# Antibody substitutions against a DUF192 protein

The target is a DUF192 domain-containing protein from a Latescibacteria bacterium, possibly a single domain of the full protein. Its site includes an exposed strand and nearby aromatic side chains.

Target sequence: MSVHNKTRGTMLAKHLLTLNSNTYSTLRSLNRAGIPKNCALWIAPCRAIYTVGLKKTVDIAFLNRHGRVVSLYRNFPPDCIADSASGAVSAVELPPDALSESDTDVGDTIELDPT

Starting antibody Fv: VH: QVQLQESGPGLVKPSETLSLTCTVSGGSINSPKSYWGWIRQPPGKGLEWIGSILNGEIANYNPSLKSRVTISVDTSKNQFSLKMNSMTAADTAVYYCARGSAKSLSPGVYRIRNDFDYWGQGTLVTVSS VL: QSALTQPPSVSGAPGQRVAISCTGSSALIGKDNSVHWYQQLPRTAPKLLIYGNNKRPSGVPDRFSGSQSGTSASLVITGLQPEDEADYFCQSSDRSLGARVFGTGTKVTVL

The predicted pose of the binder on its target:
């Protein structure tokens, strides 16, 4: 399953990481290398994003129920909390620079594509 | 103003499981910017961090205690709890619950501080046959 | 895991300056770690005294100050008063493990 910016016609990630994988827990709680290149983690419902234990920055997009970006953070620092914006119901965590490389900005529509 | 109160048995037999509860008042346990911890102090000795939990989901434990400790949150009761298995005389201590908060860096961005700014009064747990 | 080492005791007369050291490995005290300090009066819970190396919570007198340099941190009490007689603990965290580590503690005696 891949993650696409429908508005820009770009790809954010080739692979969606599963929530039942220990990979995310290892990356978040044990200060591992962060989200792998070309991967994304989708989180729903989302109150906040926690970067506790990461060694690298991450990109974050908060989405409303229609998949529209309502807020984002580029190169979000480790050991921090990104607060969810009003209207956000989910978030996508990405490796650093994935938002800028896909030309993603607030108001863009994000889509999951089964591949 | 946030207040914390420990509750649980004052006496535990060797090899049994300790269960303590911390009741939070004047604030929500479900705050995404707060973390909740357990610290203990053997009589006449120093402080030992047992573990803490962030967002009810992200728990970290003292490596020397990790195999026998679980921290959990009950949001409906505004409480968090400590379970410690296989108690011995060396576990006799005053047990404290505590809260820490994140620091705002900019709108929507908060940094974990890693300190504890509010503490309960503590409860003595004695391990004896 | 590494420990945070403090002197077991320090003393001073009223009005004097005392300093308490806290030393540890670079994993515990360094550029990316903050040191916090707690005061524990007899038979009471610890109270946060200094956080983030050098910041005072509301209500803590300015005669308490903290600093950090290299792998060492220091708590300084100027104008020592009888009510400062207490145990003092430093605390940091091992960022890679998410573990909090308390120092060995220092008893301050006011002569």
């Amino acid at each position: 399953m891949s993650v696409h910016n429908k508005t820009r016609g770009t790809m954010l990630a080739k692979h969606l990481l599963t929530l039942n994988s220990n990979t995310y827990s290892t990356l978040r709680s044990l200060n591992r290398a962060g989200i792998p290149k070309n991967c994304a983690l989708w989180i729903a419902p989302c109150r906040a994003i926690y970067t506790v234990g990461l060694k690298k920055t991450v990109d974050i997009a908060f989405l409303n129920r229609h998949g529209r970006v309502v807020s984002l953070y580029r190169n979000f620092p480790p050991d921090c909390i990104a607060d969810s914006a009003s209207g956000a119901v989910s978030a996508v965590e990405l490796p650093p620079d994935a938002l800028s490389e896909s030309d993603t900005d607030v108001g863009d529509t994000i889509e999951l594509d089964p591949t | 103003q946030v207040q914390l109160q420990e509750s649980g048995p004052g006496l535990v037999k060797p090899s049994e499981t300790l269960s303590l509860t911390c009741t939070v008042s004047g604030g929500s346990i479900n705050s995404p910017k707060s973390y909740w911890g357990w610290i203990r102090q053997p009589p006449g000795k120093g402080l030992e961090w047992i573990g803490s939990i962030l967002n009810g989901e992200i728990a970290n434990y003292n490596p020397s205690l990790k195999s026998r400790v679980t921290i959990s949150v009950d949001t409906s009761k505004n409480q968090f709890s400590l379970k410690m298995n296989s108690m011995t005389a060396a576990d006799t201590a005053v047990y404290y619950c505590a809260r820490g908060s994140a620091k705002s860096l900019s709108p929507g961005v908060y940094r974990i501080r890693n300190d504890f700014d509010y503490w309960g009064q503590g409860t003595l747990v004695t391990v004896s046959s | 895991q590494s420990a945070l080492t403090q002197p077991p005791s320090v003393s001073g007369a009223p009005g004097q300056r005392v300093a308490i050291s806290c030393t540890g490995s670079s994993a515990l005290i360094g550029k990316d770690n903050s040191v916090h300090w707690y005061q524990q009066l007899p038979r009471t819970a610890p109270k946060l005294l200094i956080y983030g190396n050098n910041k005072r919570p509301s209500g803590v007198p300015d005669r308490f100050s903290g600093s950090q340099s290299g792998t060492s941190a220091s708590l300084v009490i100027t104008g020592l008063q009888p009510e400062d007689e207490a145990d003092y603990f430093c605390q940091s965290s091992d960022r890679s493990l998410g573990a909090r580590v308390f120092g060995t503690g220092t008893k301050v005696t006011v002569l």

All structures and binding outcomes here are computed, not measured. H: marks the heavy chain and L: the light chain, each numbered sequentially; unprefixed residues belong to the target. Each step modifies, and is compared with, the incumbent, the best design so far.

## Step 1: H:N30Y, H:I58N, L:R95Q

Problem. Indicate whether these substitutions raise, lower or preserve predicted binding.

Solution. They lower it sharply, leaving no reliable pose. In the incumbent, H:N30 has no steady contact, H:I58 rests on Y50, and L:R95 forms a salt bridge with D79. Losing that packing or charge could be responsible.

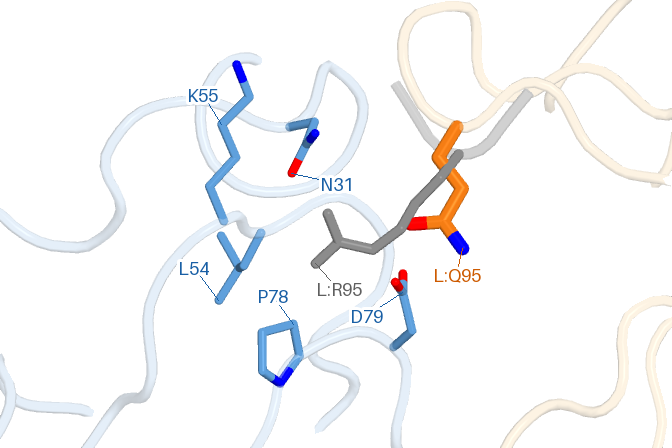
L:R95Q near L54 and D79, overlaid on the incumbent's pose, with the old side chain gray, the new orange and target residues blue. Each close-up shows one of several predicted models, with close polar atoms joined by dashes; the text counts only contacts that most of the models share.

## Step 2: H:P32I, H:P107F, H:Y110N, L:R95V

Problem. What is your best estimate of this set's effect on binding?

Solution. Much weaker, by this estimate, and the placement is uncertain. H:P32 ordinarily makes a backbone hydrogen bond to Y50, and H:P107 grazes Y73. Likelier culprits are losing the H:Y110 ring, which covers I81, and the L:R95 charge.

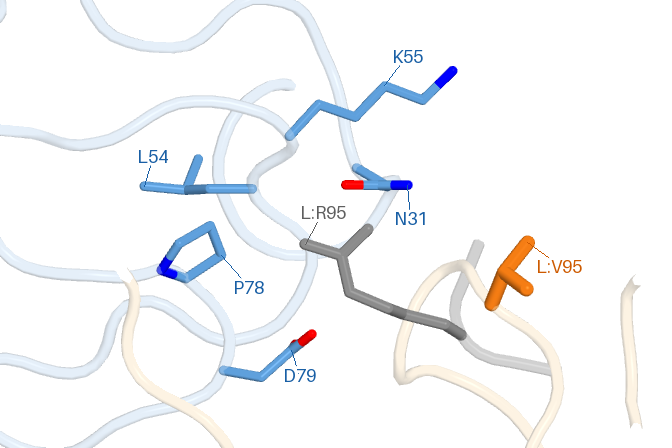
L:R95V near L54 and D79, overlaid on the incumbent's pose.

## Step 3: H:R111P

Problem. Does H:R111P improve affinity?

Solution. No, predicted affinity plunges, and no dependable pose emerges. H:R111 lies against C80, between CDR-H3 residues whose backbones pair with I81 and D79. Proline may distort that pairing, besides removing arginine's side chain.

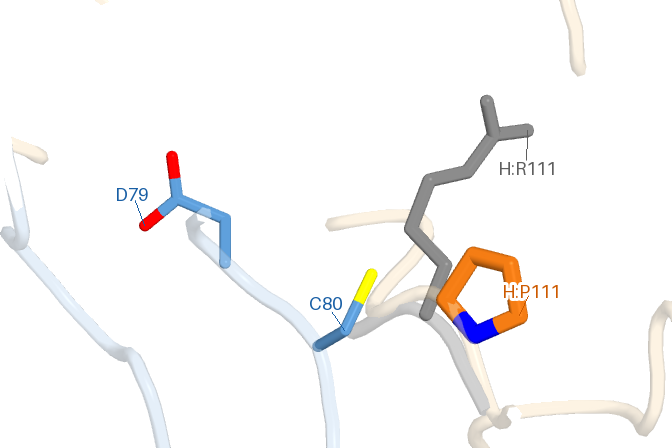
H:R111P beside D79 and C80.

## Step 4: H:R111M

Problem. Does H:R111M damage the interface?

Solution. Yes, predicted binding suffers badly. Methionine still touches C80, so contacts do not explain the loss. Together with the proline result, this suggests arginine supplies something beyond packing, perhaps charge or loop support.

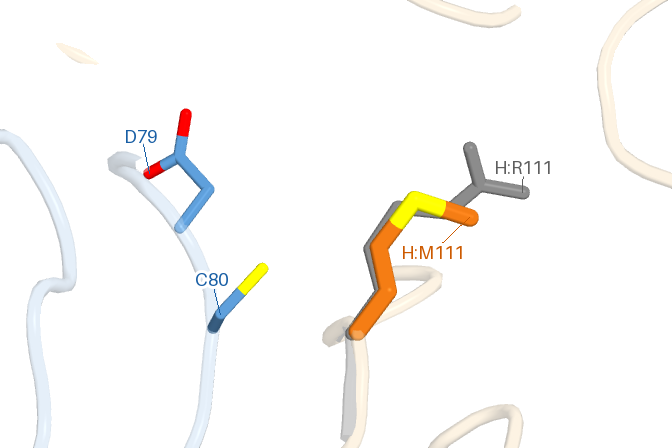
H:R111M beside D79 and C80.

## Step 5: H:L54F, H:Y110E, H:R111I

Problem. Indicate how this trio affects predicted binding.

Solution. It lowers it greatly, and the pose is unresolved. Phenylalanine enlarges a residue resting on Y50, glutamate replaces the ring over I81 on an already acidic strand, and the arginine at C80 disappears. Any could contribute.

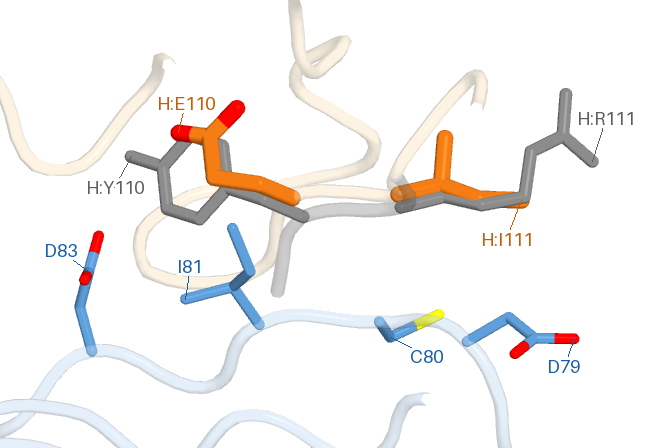
H:Y110E and H:R111I along D79, C80, I81 and D83.

## Step 6: H:P32A, H:L54T, H:I112F, L:S96A

Problem. Would you estimate that these substitutions strengthen, weaken or preserve binding?

Solution. They weaken it severely in the model, with no trustworthy placement. H:I112 fits against V52, D79 and I81, where phenylalanine may be too bulky. H:P32 and H:L54 both contact Y50, offering other explanations; L:S96 has no steady partner.

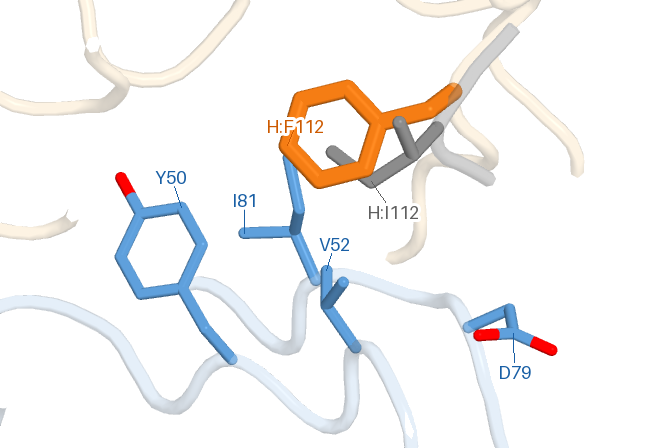
H:I112F among Y50, V52, D79 and I81.

## Step 7: H:P32F, H:I58V, H:Y110L, L:R95K

Problem. Could you tell me whether this combination improves affinity?

Solution. No, predicted affinity drops steeply, without a settled pose. Lysine keeps the charge that faces D79, but that cannot save a set that also alters two Y50 contacts and removes the ring over I81.

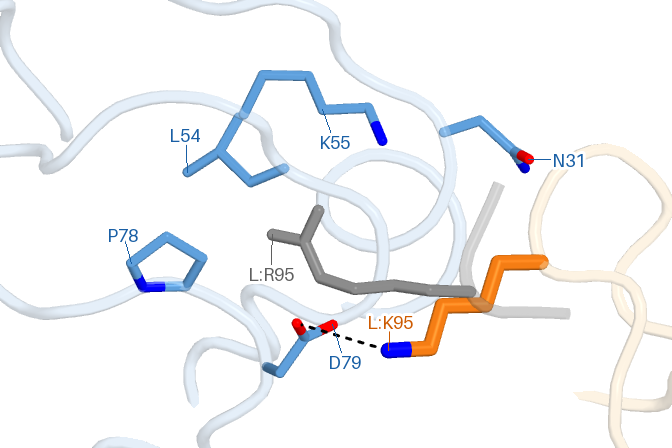
L:R95K near L54 and D79, overlaid on the incumbent's pose.

## Step 8: H:K33Y

Problem. Does H:K33Y harm the interface?

Solution. No, binding likely holds. Lysine's salt bridge to D83 becomes a hydrogen bond, and tyrosine packs against I81 and D83. The trade appears even, so the incumbent stays.

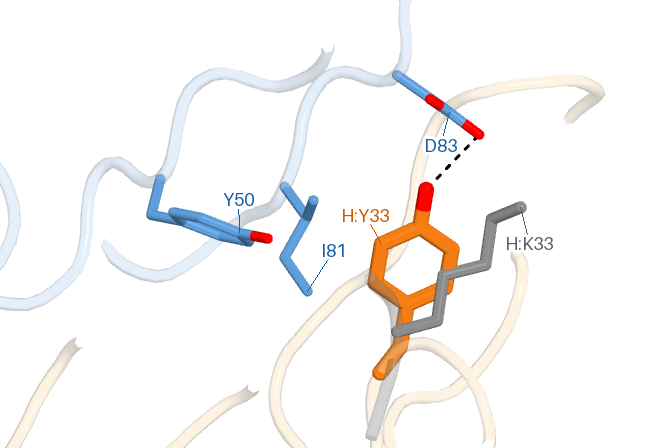
H:K33Y near Y50, I81 and D83.

## Step 9: H:E57I, H:N114Y, L:G98L

Problem. Indicate whether this trio raises, lowers or preserves predicted binding.

Solution. It raises it, and all three carry forward. None of the old residues has a steady contact. Now H:Y114 lies against D79 and hydrogen-bonds to it, L:L98 brushes V52 and G53, and H:I57 remains unengaged. The added contacts plausibly outweigh the loss of H:K33's salt bridge to D83.

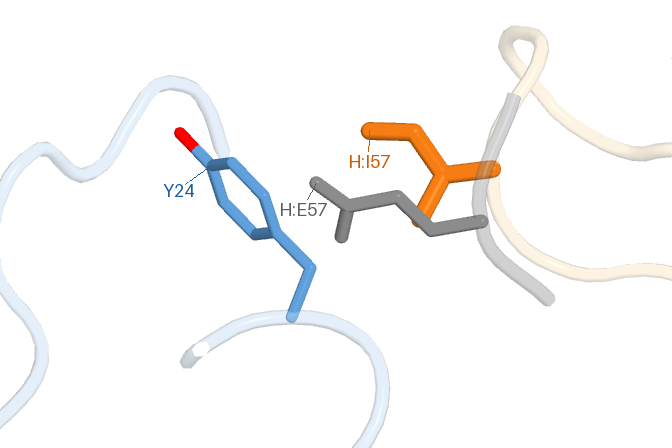
H:E57I near Y24.

## Step 10: H:N30D, H:I57Y, H:R111K, H:I112T

Problem. What is your best estimate for binding with these substitutions?

Solution. Far weaker, by this estimate. H:D30 and H:Y57 gain only glancing contacts around R47, and H:K111 still meets C80. H:T112 adds a hydrogen bond to D79's backbone but no longer packs against that residue. Reduced hydrophobic packing or the missing arginine may be responsible.

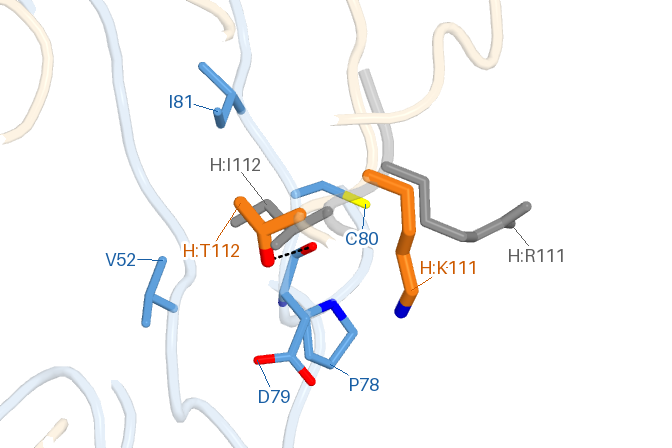
H:I112T and H:R111K near V52, D79, C80 and I81.

## Step 11: H:L54D

Problem. Does H:L54D improve affinity?

Solution. No, predicted affinity drops. Aspartate still touches Y50, but a carboxylate probably suits the aromatic ring less well than leucine does, and is costly to shield from water.

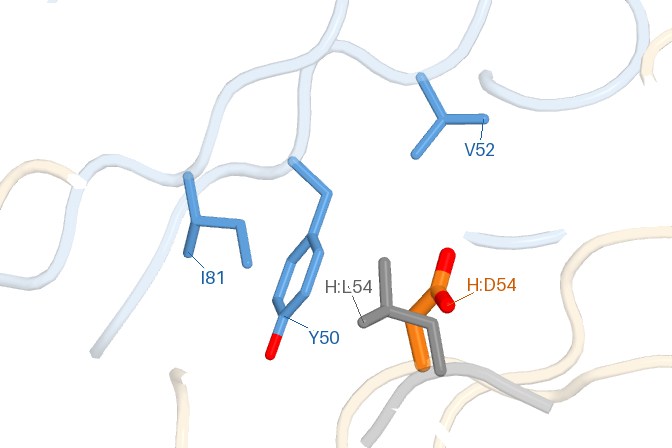
H:L54D near Y50, V52 and I81.

## Step 12: H:L54I, H:N55D, H:V109I, H:R111W

Problem. Would this set damage the interface?

Solution. Yes, binding likely suffers. H:I54 and H:D55 still meet Y50, H:I109 meets Y73 and F76, and H:W111 meets C80. Unchanged partners leave the decline unexplained, though arginine is again missing.

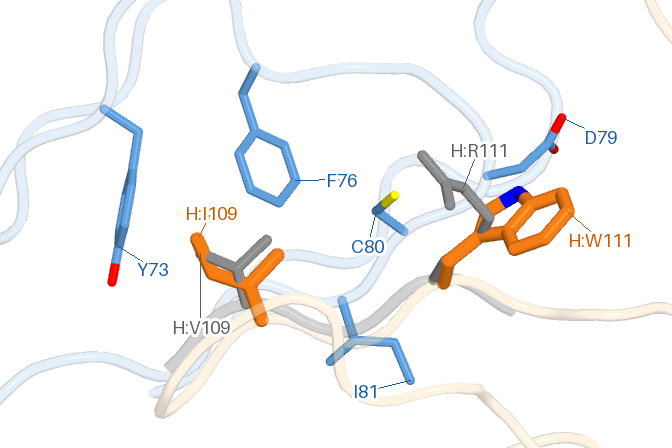
H:V109I and H:R111W near Y73, F76 and C80.

## Step 13: H:R113T

Problem. Indicate how H:R113T affects predicted binding.

Solution. It raises it, and this design becomes the incumbent. Neither side chain steadily contacts the target, yet H:K33 regains its D83 salt bridge and packs against I81. The benefit seems indirect, perhaps through the shape of CDR-H3.

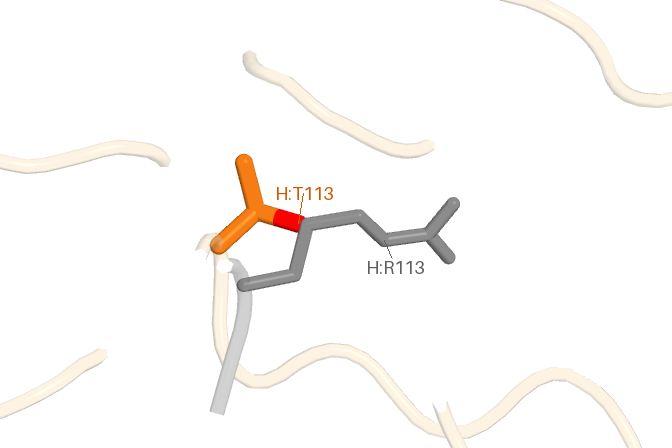
H:R113T, with no target residue close enough to draw.

## Step 14: H:S28D, H:P32E, H:N55A

Problem. Would you estimate that this trio strengthens, weakens or preserves binding?

Solution. It roughly preserves it, by this estimate, so the incumbent stays. H:D28 remains unengaged, and H:A55 sits more firmly on Y50 than asparagine does. H:E32 keeps the backbone bond to Y50 but brings negative charge near D83, while H:Y114 loses its D79 hydrogen bond. These effects may cancel.

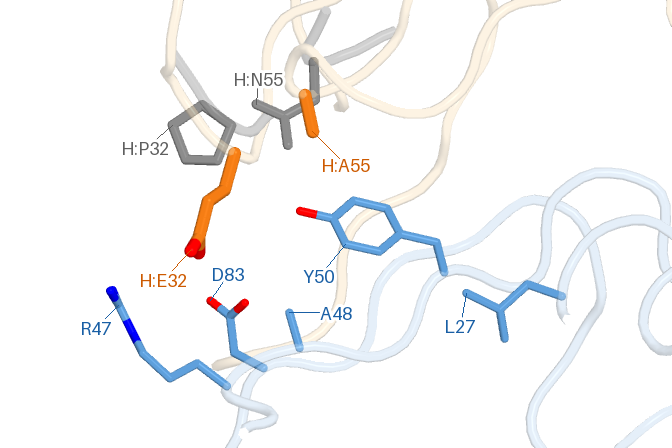
H:P32E and H:N55A near R47, Y50 and D83.

## Step 15: H:K33H, H:Y110T, H:R111M, H:Y114R

Problem. Could you tell me whether these substitutions improve affinity?

Solution. No, predicted affinity collapses, with no credible pose. The set replaces side chains contacting D79, C80, I81 and D83 all at once, and includes H:R111M, already harmful alone.

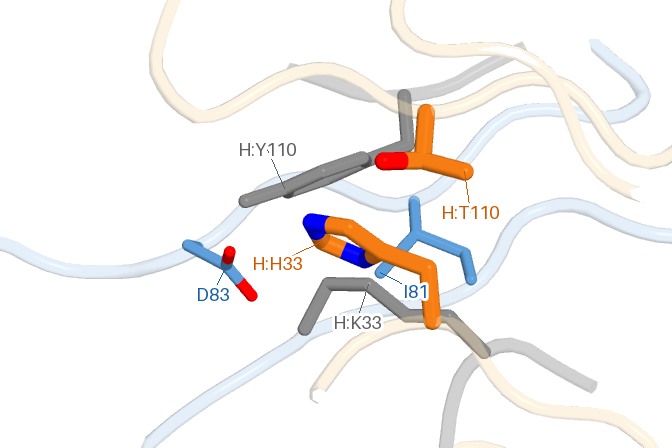
H:Y110T and H:K33H near I81 and D83.

## Step 16: H:P32I, H:N55G, H:A59T, H:G108N

Problem. Does this combination damage the interface?

Solution. No, it likely benefits binding, and all four carry forward. H:I32 keeps the backbone bond to Y50 and adds packing against R47, A48 and D83. H:G55 skims R47 and Y50, H:T59 gains a backbone hydrogen bond to S29, and H:N108 adds packing to its backbone pairing with D83.

Elsewhere, H:N30 bonds to R47, and H:I57 and H:I58 reach S25, while H:K33 loses its contacts. The broader footprint probably explains the gain. H:P32I also appears in step 2, a reminder that a set's outcome is no verdict on each member.

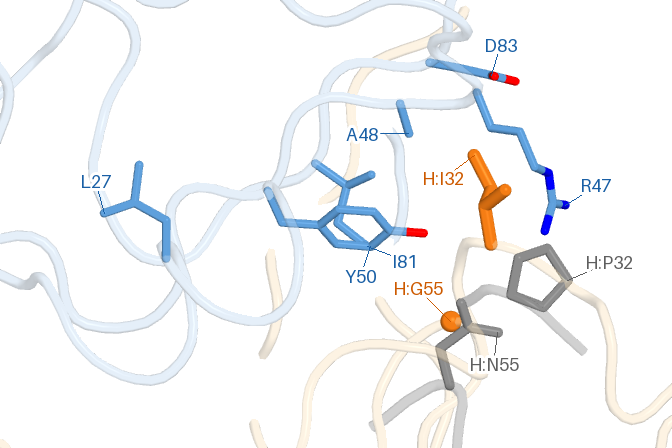
H:P32I and H:N55G near R47, A48, Y50 and D83.

## Step 17: H:P107I, H:Y110H, H:Y114L

Problem. Indicate whether this trio raises, lowers or preserves predicted binding.

Solution. It lowers it sharply. H:H110 keeps the backbone bond to I81 but loses the packing, H:L114 lets go of D79, and H:I107 no longer grazes Y73. Contacts with R47, A48 and R28 also disappear, suggesting the whole interface loosens.

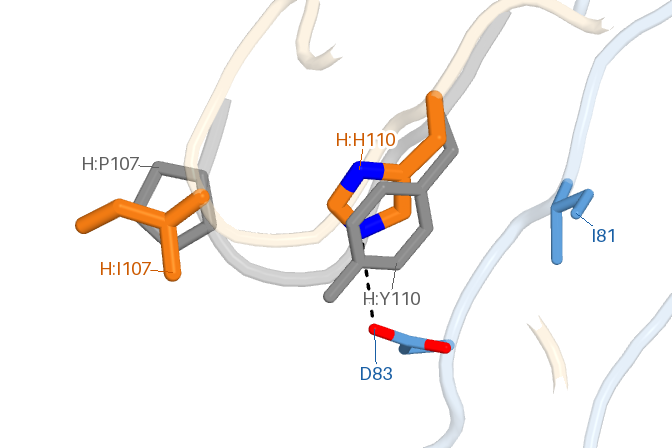
H:Y110H and H:P107I near I81 and D83.

## What the target wants

The best design comes from step 16 and combines the substitutions of steps 9, 13 and 16. Its modelled interface is confident, and its predicted binding far exceeds the starting design's.

Final sequence: VH: QVQLQESGPGLVKPSETLSLTCTVSGGSINSIKSYWGWIRQPPGKGLEWIGSILGGIITNYNPSLKSRVTISVDTSKNQFSLKMNSMTAADTAVYYCARGSAKSLSPNVYRITYDFDYWGQGTLVTVSS VL: QSALTQPPSVSGAPGQRVAISCTGSSALIGKDNSVHWYQQLPRTAPKLLIYGNNKRPSGVPDRFSGSQSGTSASLVITGLQPEDEADYFCQSSDRSLLARVFGTGTKVTVL

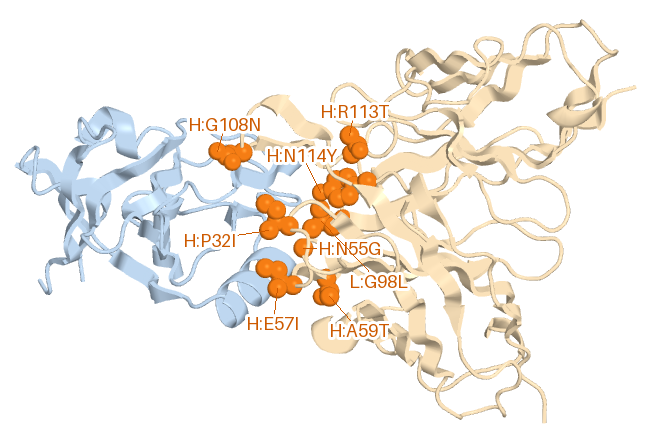
The final complex, with the target pale blue, the binder pale orange and substituted side chains as orange spheres.

The predictions favor a CDR-H3 whose backbone pairs with D83, I81 and D79 through H:N108, H:Y110 and H:I112. Its preferred side chains are small and hydrophobic at H:V109 against Y73 and F76, aromatic at H:Y110 over I81, arginine at H:R111 beside C80, branched and hydrophobic at H:I112, and tyrosine at H:Y114 against D79. Threonine beats arginine at H:113.

Around this core, they favor aliphatic packing: H:L54 and H:I58 on Y50, H:I32 against R47 and A48, H:I57 on S25, and L:L98 against R32 and G53. A positive charge at H:33 appears dispensable.

The clearest things to avoid are replacing H:R111 and putting aspartate at H:54. Every replacement of H:Y110, H:I112 or L:R95 also accompanies a large predicted loss, though none is tested alone.